# Building a nanobody against a bacterial bS18-alanine N-acetyltransferase

The site asks a binder to solve two problems at once. The target, the ribosomal protein bS18-alanine N-acetyltransferase from Microbacterium, offers a strand surface with greasy and aromatic side chains (Tyr29, Val31, Ile38, Val39, Tyr41, Ala59, Leu60). Charged residues sit close by: Glu21, Arg37, Asp61 and Lys120. A binder has to cover the first group without putting the wrong charge beside the second.

Target sequence: MALENASFPDDAWSAESMASELGSEHGRYFVDEEDGRIVGYGGVRALVGAPDSDIQTIALDPAFRGQGRGRRMLRLLLDQARERGARETFLEVRDDNEAAQRLYLSEGFIEIGRRPRYYKGGIDAIIMKTGLAGRPSASSGTQTEGIADA

Starting nanobody: QVQLQESGGGLVQAGDSLRLSCAASGRTFDLIAMGWFRQAPGKEREFVAGIHLNIGITHYADFVKGRFTISRDNVKNTVYLQMNSLKPEDTAVYYCAAMDDLLDIKSPESYDYWGQGTQVTVSS

Predicted complex (target, then binder):
């Protein structure tokens, strides 16, 4: 197994890994693979024509965090929501997940509410949203990878 | 805080089919993946099949060779293993397992929750 960080930290999971898609009429899911192993995935629910959308999940293997994968996944999901006509995207994130919160803030999300003790261990969910107008497309924003992410 | 209960094991003839079930209860909302492992007498526990609960993607050990199918009931917290064309070599205790982080689905160390197991015996 080749070490991902030795060649291209941001490119180690190739475009084909990120291009894998589990489609449905209600949402789009993308899978991040490394040597046949699923190291991450994300999904967005965006009904065609609806103004609101939401990130259903973004998951990363802890060993593969800090390589720009989370930011690239997030941008891909937001691009999918925009392509379906959404104007805003919502998400929920653990109060104790500082890295994810910093990623979302850096990508233009703002906190709009909380659900107390929503996650196991009594952790609040922070509800955040971002507008989609004016954002660079993940496919047209090109080969520039995220600097730091969750 | 998650409990797993297997069922569906038994004694069958070579070539027969069995369907194993694993019911999850407790705080199941955080589960990321579930899998089946097996352990024959004197052998290490080995991966059979796994499913990523949020995306439905499945993985199989090489020895399965298309004979087994893992699936999930979206309404109930239940995962199934359909085992077709059973061979005597499939005789083992089959364990259901679950994990609440995205880790290597084929590694038993990735799983935090385990059932007590169900015996499958395949006679010649």
């Amino acid at each position: 197994m080749a070490l991902e960080n030795a060649s291209f930290p941001d490119d180690a999971w190739s475009a084909e890994s990120m291009a894998s898609e589990l489609g449905s009429e209600h949402g789009r899911y993308f899978v991040d693979e490394e040597d046949g192993r699923i190291v991450g995935y994300g999904g967005v629910r965006a009904l065609v024509g609806a103004p609101d959308s939401d990130i259903q999940t973004i998951a990363l293997d802890p060993a593969f965090r800090g390589q720009g994968r989370g930011r690239r996944m997030l941008r891909l999901l937001l691009d999918q929501a925009r392509e379906r006509g959404a104007r805003e995207t919502f998400l929920e994130v653990r109060d104790d997940n500082e890295a994810a919160q910093r990623l979302y803030l850096s990508e233009g999300f703002i906190e709009i509410g909380r659900r107390p003790r929503y996650y196991k261990g009594g952790i609040d969910a922070i509800i955040m949203k971002t507008g989609l107008a004016g954002r660079p497309s993940a496919s047209s924003g090109t080969q520039t990878e995220g600097i730091a992410d969750a | 805080q998650v409990q797993l209960q297997e069922s569906g094991g038994g004694l069958v003839q070579a070539g027969d089919s069995l369907r194993l079930s694993c019911a999850a209860s407790g705080r199941t909302f955080d589960l990321i993946a579930m899998g089946w492992f097996r352990q024959a007498p004197g052998k290490e526990r080995e991966f059979v099949a796994g499913i990523h609960l949020n995306i439905g993607i499945t993985h199989y050990a090489d020895f399965v060779k298309g004979r087994f199918t893992i699936s999930r009931d979206n309404v109930k917290n239940t995962v199934y293993l359909q085992m077709n064309s059973l061979k005597p070599e499939d005789t083992a205790v089959y364990y259901c397992a679950a994990m609440d982080d995205l880790l290597d689905i084929k590694s038993p160390e990735s799983y935090d929750y385990w059932g007590q197991g169900t015996q499958v015996t395949v006679s010649s």

In the starting model, CDR2 lies over Ile38 and the two tyrosines, while CDR3 covers the strand surface and its edge around Asp61 and Pro62. Arg27 in CDR1 reaches Lys120. Everything here, structures and outcomes alike, is computed; nothing has been measured. Each round is compared with the best design so far.

## Leu102Phe

If Leu102Phe is made, binding to the target is likely to be far poorer, so the starting design stays. Leu102 sits in CDR3 and touches the target's Val39, Gly40, Tyr41, Ala59, Leu60 and Asp61, the widest set of contacts in the binder. With Phe102, the model no longer places the binder with confidence. Phe is also hydrophobic, so the likelier problem is its larger, flat ring.

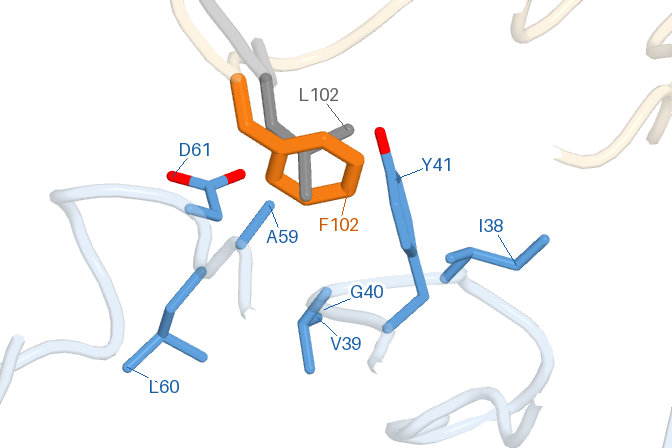
Leu102Phe in close-up, with the old side chain gray, the new one orange and target residues including Val39, Tyr41 and Leu60 blue. These views use one predicted model apiece and draw its polar contacts as dashes; a bond that most other predictions lack is treated as absent in the text.

## Asp30Asn/Leu103Ile

Introducing Asp30Asn/Leu103Ile into the binder is predicted to lower its affinity for the target by a large margin, and neither mutation is kept. Asp30, in CDR1, has no steady contact with the target; Leu103, in CDR3, rests against the target's Pro62. The double mutant has no reliably modelled interface, so there are no new contacts to compare. The two changes came together, and the loss can't be assigned to either.

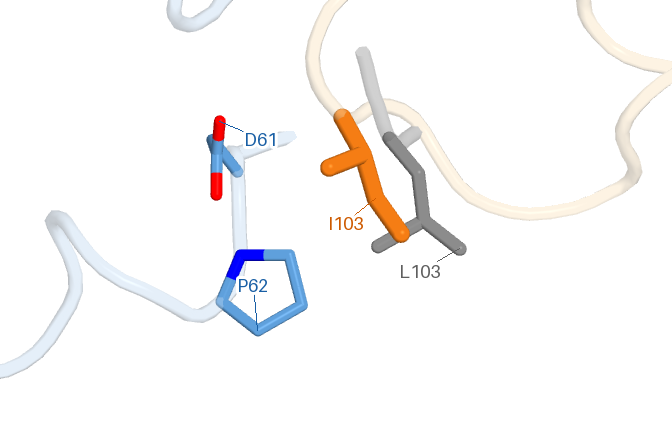
Leu103Ile in close-up, beside the target's Asp61 and Pro62.

## Leu102Ile

The short version for Leu102Ile: likely much worse binding, and the starting design remains the best so far. Position 102 is again the CDR3 residue lying over the target's Val39, Gly40, Tyr41, Ala59, Leu60 and Asp61. Ile has the same size and greasiness as Leu but branches closer to the backbone. That suggests shape matters here as well as hydrophobicity, though the variant's binding pose is too uncertain to show which contacts fail.

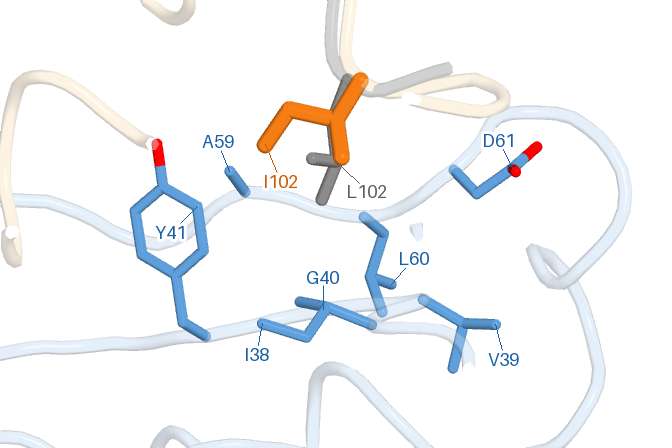
Leu102Ile laid onto the earlier design's pose, near target residues including Val39, Tyr41 and Leu60.

## Arg27Lys

Once Arg27Lys is made, the binder is predicted to grip the target about as tightly as the best design so far does; the mutation is not carried forward. Arg27, in CDR1, lies against the target's Lys120, and Lys27 makes only slight contact with it. Both versions place a positive charge near another positive charge, so this contact probably contributes little.

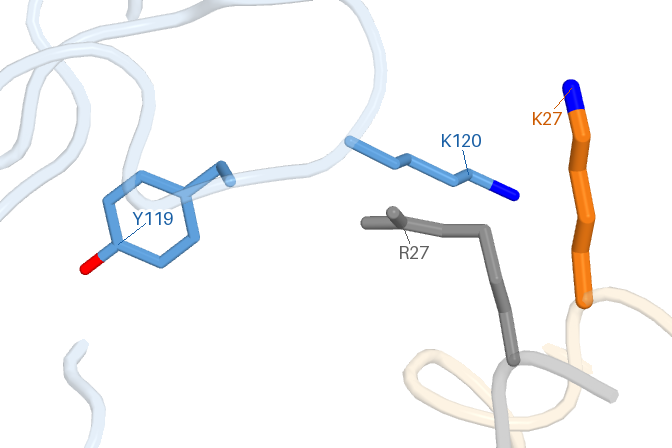
Arg27Lys in close-up, with the target's Tyr119 and Lys120.

## Leu102Trp

The Leu102Trp variant's predicted binding to the target falls far short of the best design so far, and Leu102 stays. The original side chain covers Val39, Gly40, Tyr41, Ala59, Leu60 and Asp61 on the target. Trp is much bulkier, and the model can't settle on a trustworthy placement for the binder. A likely reading is that the space available to Leu doesn't accommodate so large a side chain.

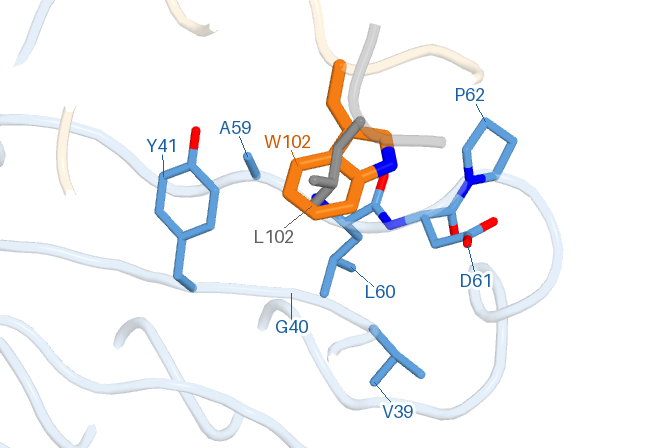
Leu102Trp in close-up, with target residues including Val39, Tyr41, Leu60 and Pro62.

## Asn54Glu/Asp101Thr

Relative to the best design so far, Asn54Glu/Asp101Thr makes the predicted interaction with the target stronger, and both mutations are carried forward. In CDR2, Asn54 hydrogen-bonds to the target's Tyr41 and lies against it. Glu54 hydrogen-bonds to Tyr29 instead and touches Tyr29, Tyr41 and Thr57. In CDR3, Asp101 has no steady contact, whereas Thr101 rests on Pro62. The binder also shifts on the target. Glu's longer side chain may help it reach more of the surface, but this round can't divide the credit between the two mutations.

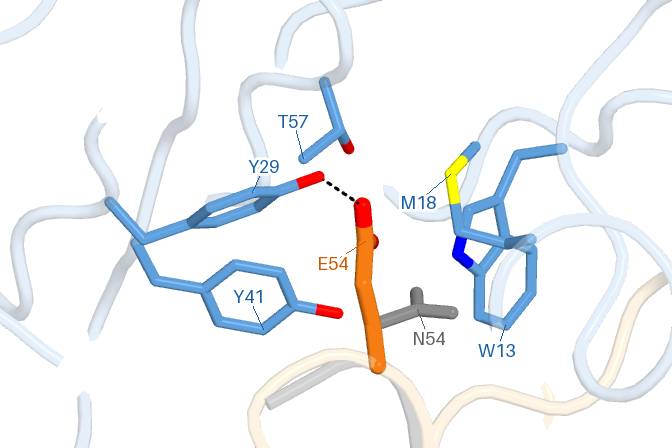
Asn54Glu with the old binder laid onto the new pose, near target residues including Tyr29, Tyr41 and Thr57.

## Asp30Gly/Ser107Asn

If Asp30Gly/Ser107Asn is made, binding to the target is likely to be far poorer than with the best design so far, which now carries Glu54 and Thr101. Neither mutation is kept. Asp30 in CDR1 and Ser107 in CDR3 both lack steady target contacts, and the altered binder has no dependable modelled pose. The contacts therefore don't explain the loss, and the pairing leaves open which change is responsible.

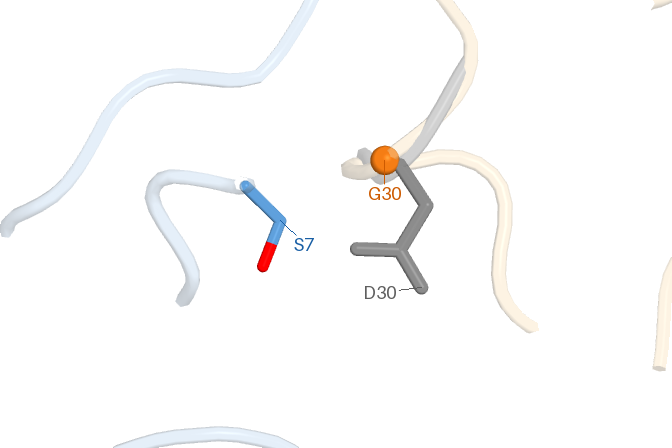
Asp30Gly laid onto the earlier design's pose, near the target's Ser7.

## Glu54Pro

Introducing Glu54Pro into the binder is predicted to lower its affinity for the target, so Glu54 stays. This CDR2 residue hydrogen-bonds to the target's Tyr29 and touches Tyr29, Tyr41 and Thr57. Pro54 keeps only the contact with Tyr41. Pro has no polar side-chain group to replace Glu's hydrogen bond, which probably accounts for part of the loss. Because this mutation is tested alone, it supports a useful role for Glu54 in this design.

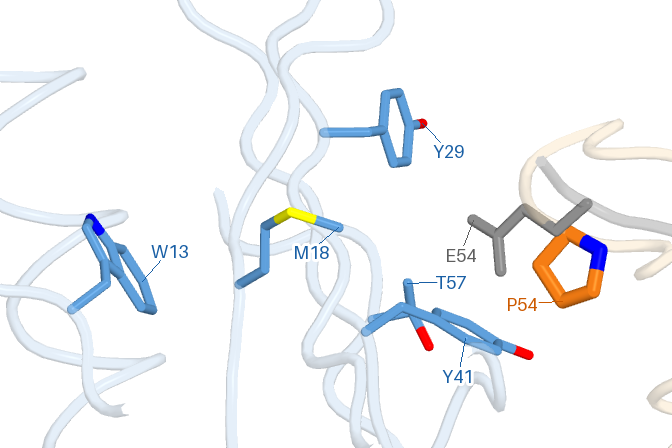
Glu54Pro in close-up, with target residues including Tyr29, Tyr41 and Thr57.

## Ile32Leu/Leu102Asp

The short version for Ile32Leu/Leu102Asp: likely much worse binding, and neither mutation is kept. Ile32, in CDR1, only grazes the target's Tyr41, and Leu32 does the same. At position 102, Leu covers Val39, Gly40, Tyr41, Ala59 and Leu60, while Asp102 touches Pro62 and sits near Asp61. The binder shifts: Leu103 gives up Pro62 for Tyr41, Leu60 and Asp61, and Thr101 loses Pro62. Placing one negative charge near another is a plausible cost, though the paired mutations aren't separated.

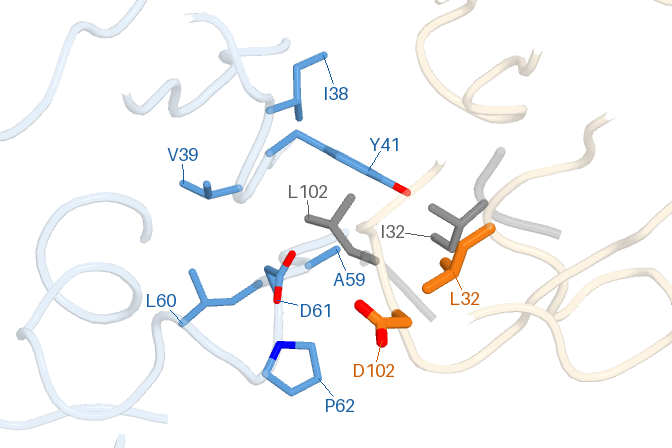
Ile32Leu/Leu102Asp in close-up, with target residues including Tyr41, Leu60, Asp61 and Pro62.

## Asp100Glu

Once Asp100Glu is made, the binder is predicted to grip the target far more loosely than the best design so far does, and Asp100 is retained. This CDR3 residue makes no steady contact with the target. Glu keeps the negative charge and is only slightly longer, yet the modelled interface is no longer reliable. The contacts give no reason for so large an effect.

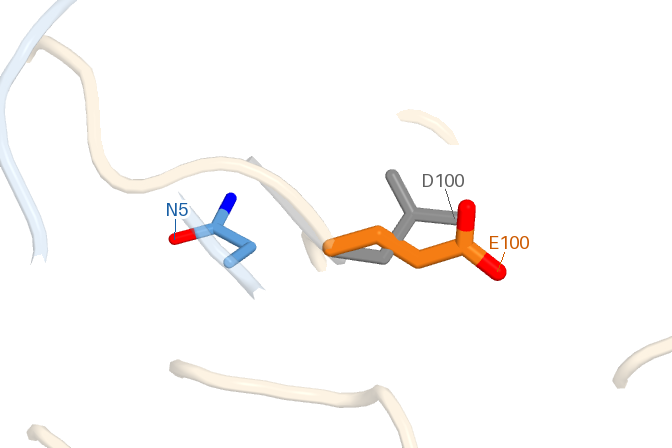
Asp100Glu laid onto the earlier design's pose, near the target's Asn5.

## Arg27Ser/Asp104Ser

The Arg27Ser/Asp104Ser variant's predicted binding to the target is far weaker than that of the best design so far, so both original residues stay. Arg27 in CDR1 touches the target's Lys120; Asp104 in CDR3 lies against Arg37. With two serines, no convincing interface is modelled. Asp104 carries a charge opposite to Arg37's, and Ser gives that up, which may matter. Still, the mutations come as a pair, so the blame stays shared.

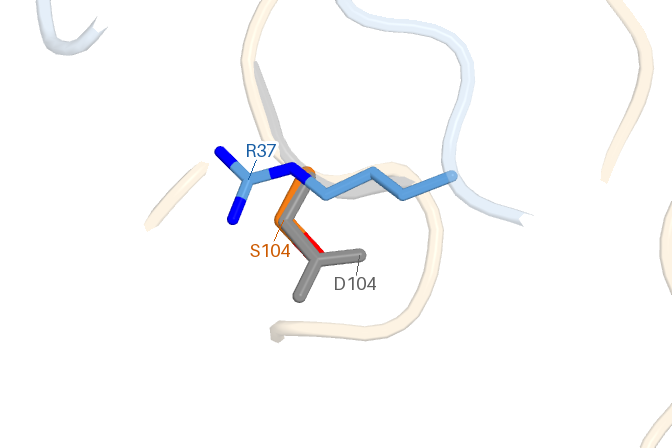
Asp104Ser laid onto the earlier design's pose, beside the target's Arg37.

## Thr101Lys

Relative to the best design so far, Thr101Lys makes the predicted interaction with the target neither stronger nor weaker, and Thr101 is kept. Thr101, in CDR3, rests on the target's Pro62. Lys101 has no steady contact, and the binder shifts somewhat. Losing the Pro62 contact at no clear cost suggests that this particular touch isn't essential.

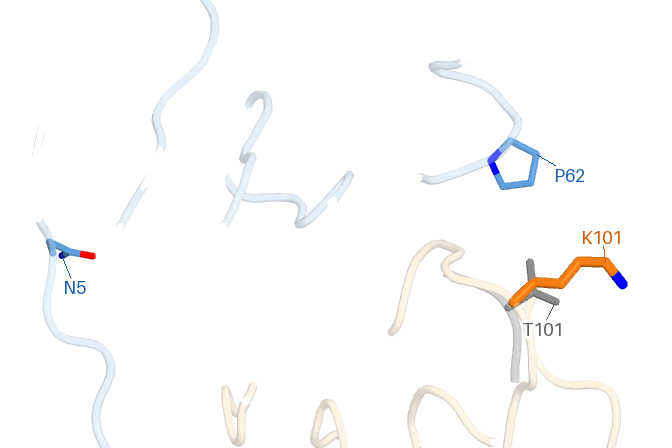
Thr101Lys in close-up, with the target's Asn5 and Pro62.

## His52Tyr

If His52Tyr is made, binding to the target is likely to be far better, and the mutation is carried forward alongside Glu54 and Thr101. Position 52 is in CDR2, where both His and Tyr lie against the target's Ile38. The binder's pose shifts, but the contact at this position is nominally the same, so the contacts alone don't explain the size of the gain. Tyr's larger aromatic side chain may cover the greasy Ile38 better.

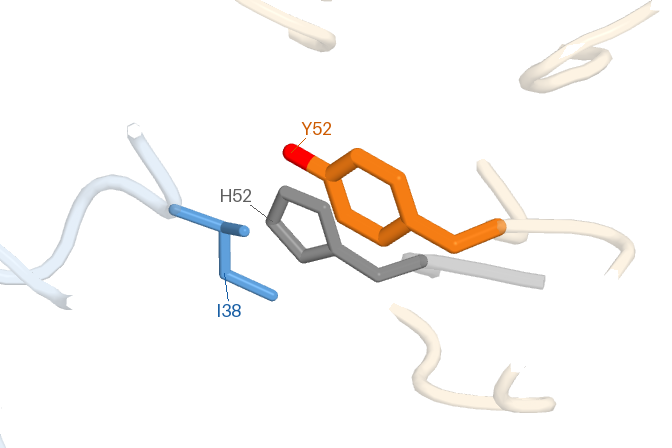
His52Tyr in close-up, beside the target's Ile38.

## Ile57Pro

Introducing Ile57Pro into the binder is predicted to lower its affinity for the target, and Ile57 stays in the best design so far, which now includes Tyr52. Both Ile57 and Pro57 touch the target's Ile38 from CDR2. Elsewhere, Ile32 gains contact with Tyr41 while Glu54 loses its contact with that residue. Pro is smaller than Ile and offers less greasy surface, a possible reason for the drop.

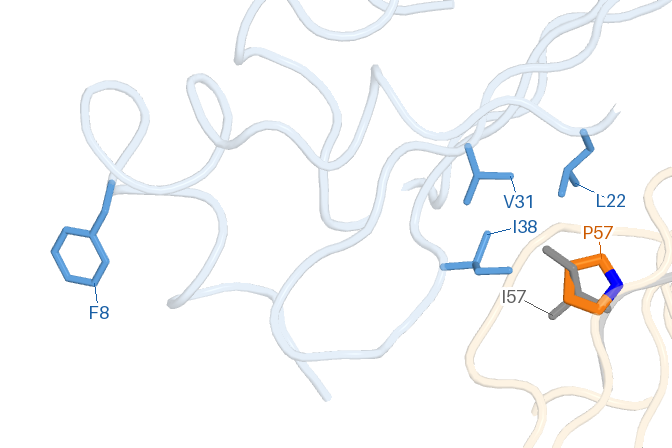
Ile57Pro in close-up, with the target's Phe8, Leu22, Val31 and Ile38.

## Leu102Glu/Leu103Met

The short version for Leu102Glu/Leu103Met: likely worse binding, and neither mutation is kept. Leu102 covers Val39, Gly40, Tyr41, Ala59 and Leu60 on the target, whereas Glu102 only grazes Asp61 and Pro62. As the binder shifts, Met103 takes over much of that surface, touching Gly40, Tyr41, Ala59, Leu60 and Asp61, and its backbone hydrogen-bonds to Asp61. Asp104 also gains a salt bridge with Arg37, while Thr101 loses Pro62. These gains don't make up the predicted deficit. Glu's negative charge near Asp61 may contribute, but the pair can't be untangled.

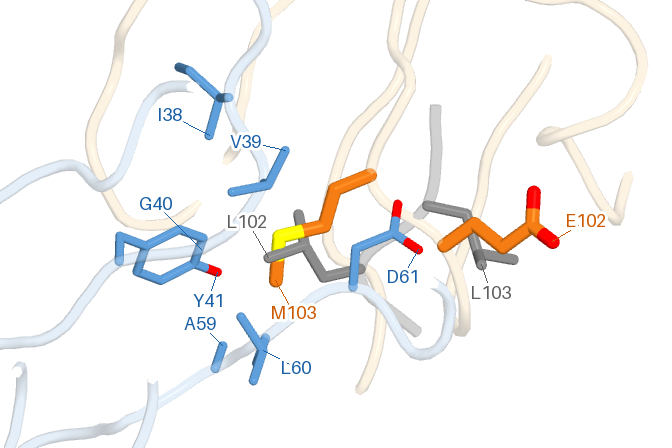
Leu102Glu/Leu103Met in close-up, with target residues including Val39, Tyr41, Leu60 and Asp61.

## The best design overall

The best design overall is the one carrying His52Tyr/Asn54Glu/Asp101Thr. It is predicted to bind far better than the starting nanobody, and its modelled interface is confident.

Final nanobody: QVQLQESGGGLVQAGDSLRLSCAASGRTFDLIAMGWFRQAPGKEREFVAGIYLEIGITHYADFVKGRFTISRDNVKNTVYLQMNSLKPEDTAVYYCAAMDTLLDIKSPESYDYWGQGTQVTVSS

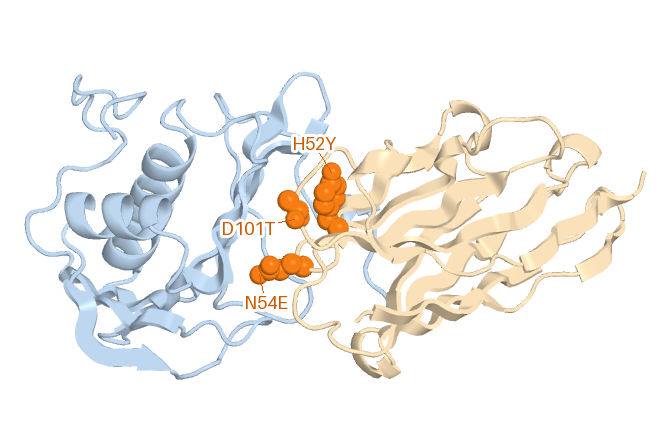
The whole final complex, with the target pale blue, the binder pale orange and the side chains that differ from the start shown as orange spheres.

## What this target wants from a binder

The predictions favor a compact, greasy residue at binder position 102, over the target's Val39, Gly40, Tyr41, Ala59 and Leu60. Leu is the only residue there that holds up: Phe, Trp and even Ile do far worse alone, and Asp and Glu do worse in pairs. Avoid bulky rings there, and be wary of negative charge close to the target's Asp61.

In CDR2, the predictions favor an aromatic Tyr at position 52 and a greasy Ile at 57, both against the target's Ile38. At 54 they favor a side chain that can hydrogen-bond to Tyr29 while touching Tyr41 and Thr57. Glu does this, and Pro does not.

An acidic residue at 104 is a sensible match for the target's Arg37, though its removal was tested only together with a change at 27. Position 27 itself tolerates Lys, so the contact with Lys120 looks minor. Position 101 accepts either Thr or Lys, so touching Pro62 from there seems optional. Leu103 is best left alone, with the caution that it was changed only in pairs.

Finally, a residue without target contacts isn't automatically free to change. Asp100Glu alone is predicted to be very costly, and the pairs that include Asp30 also fare badly, for reasons the contacts don't reveal.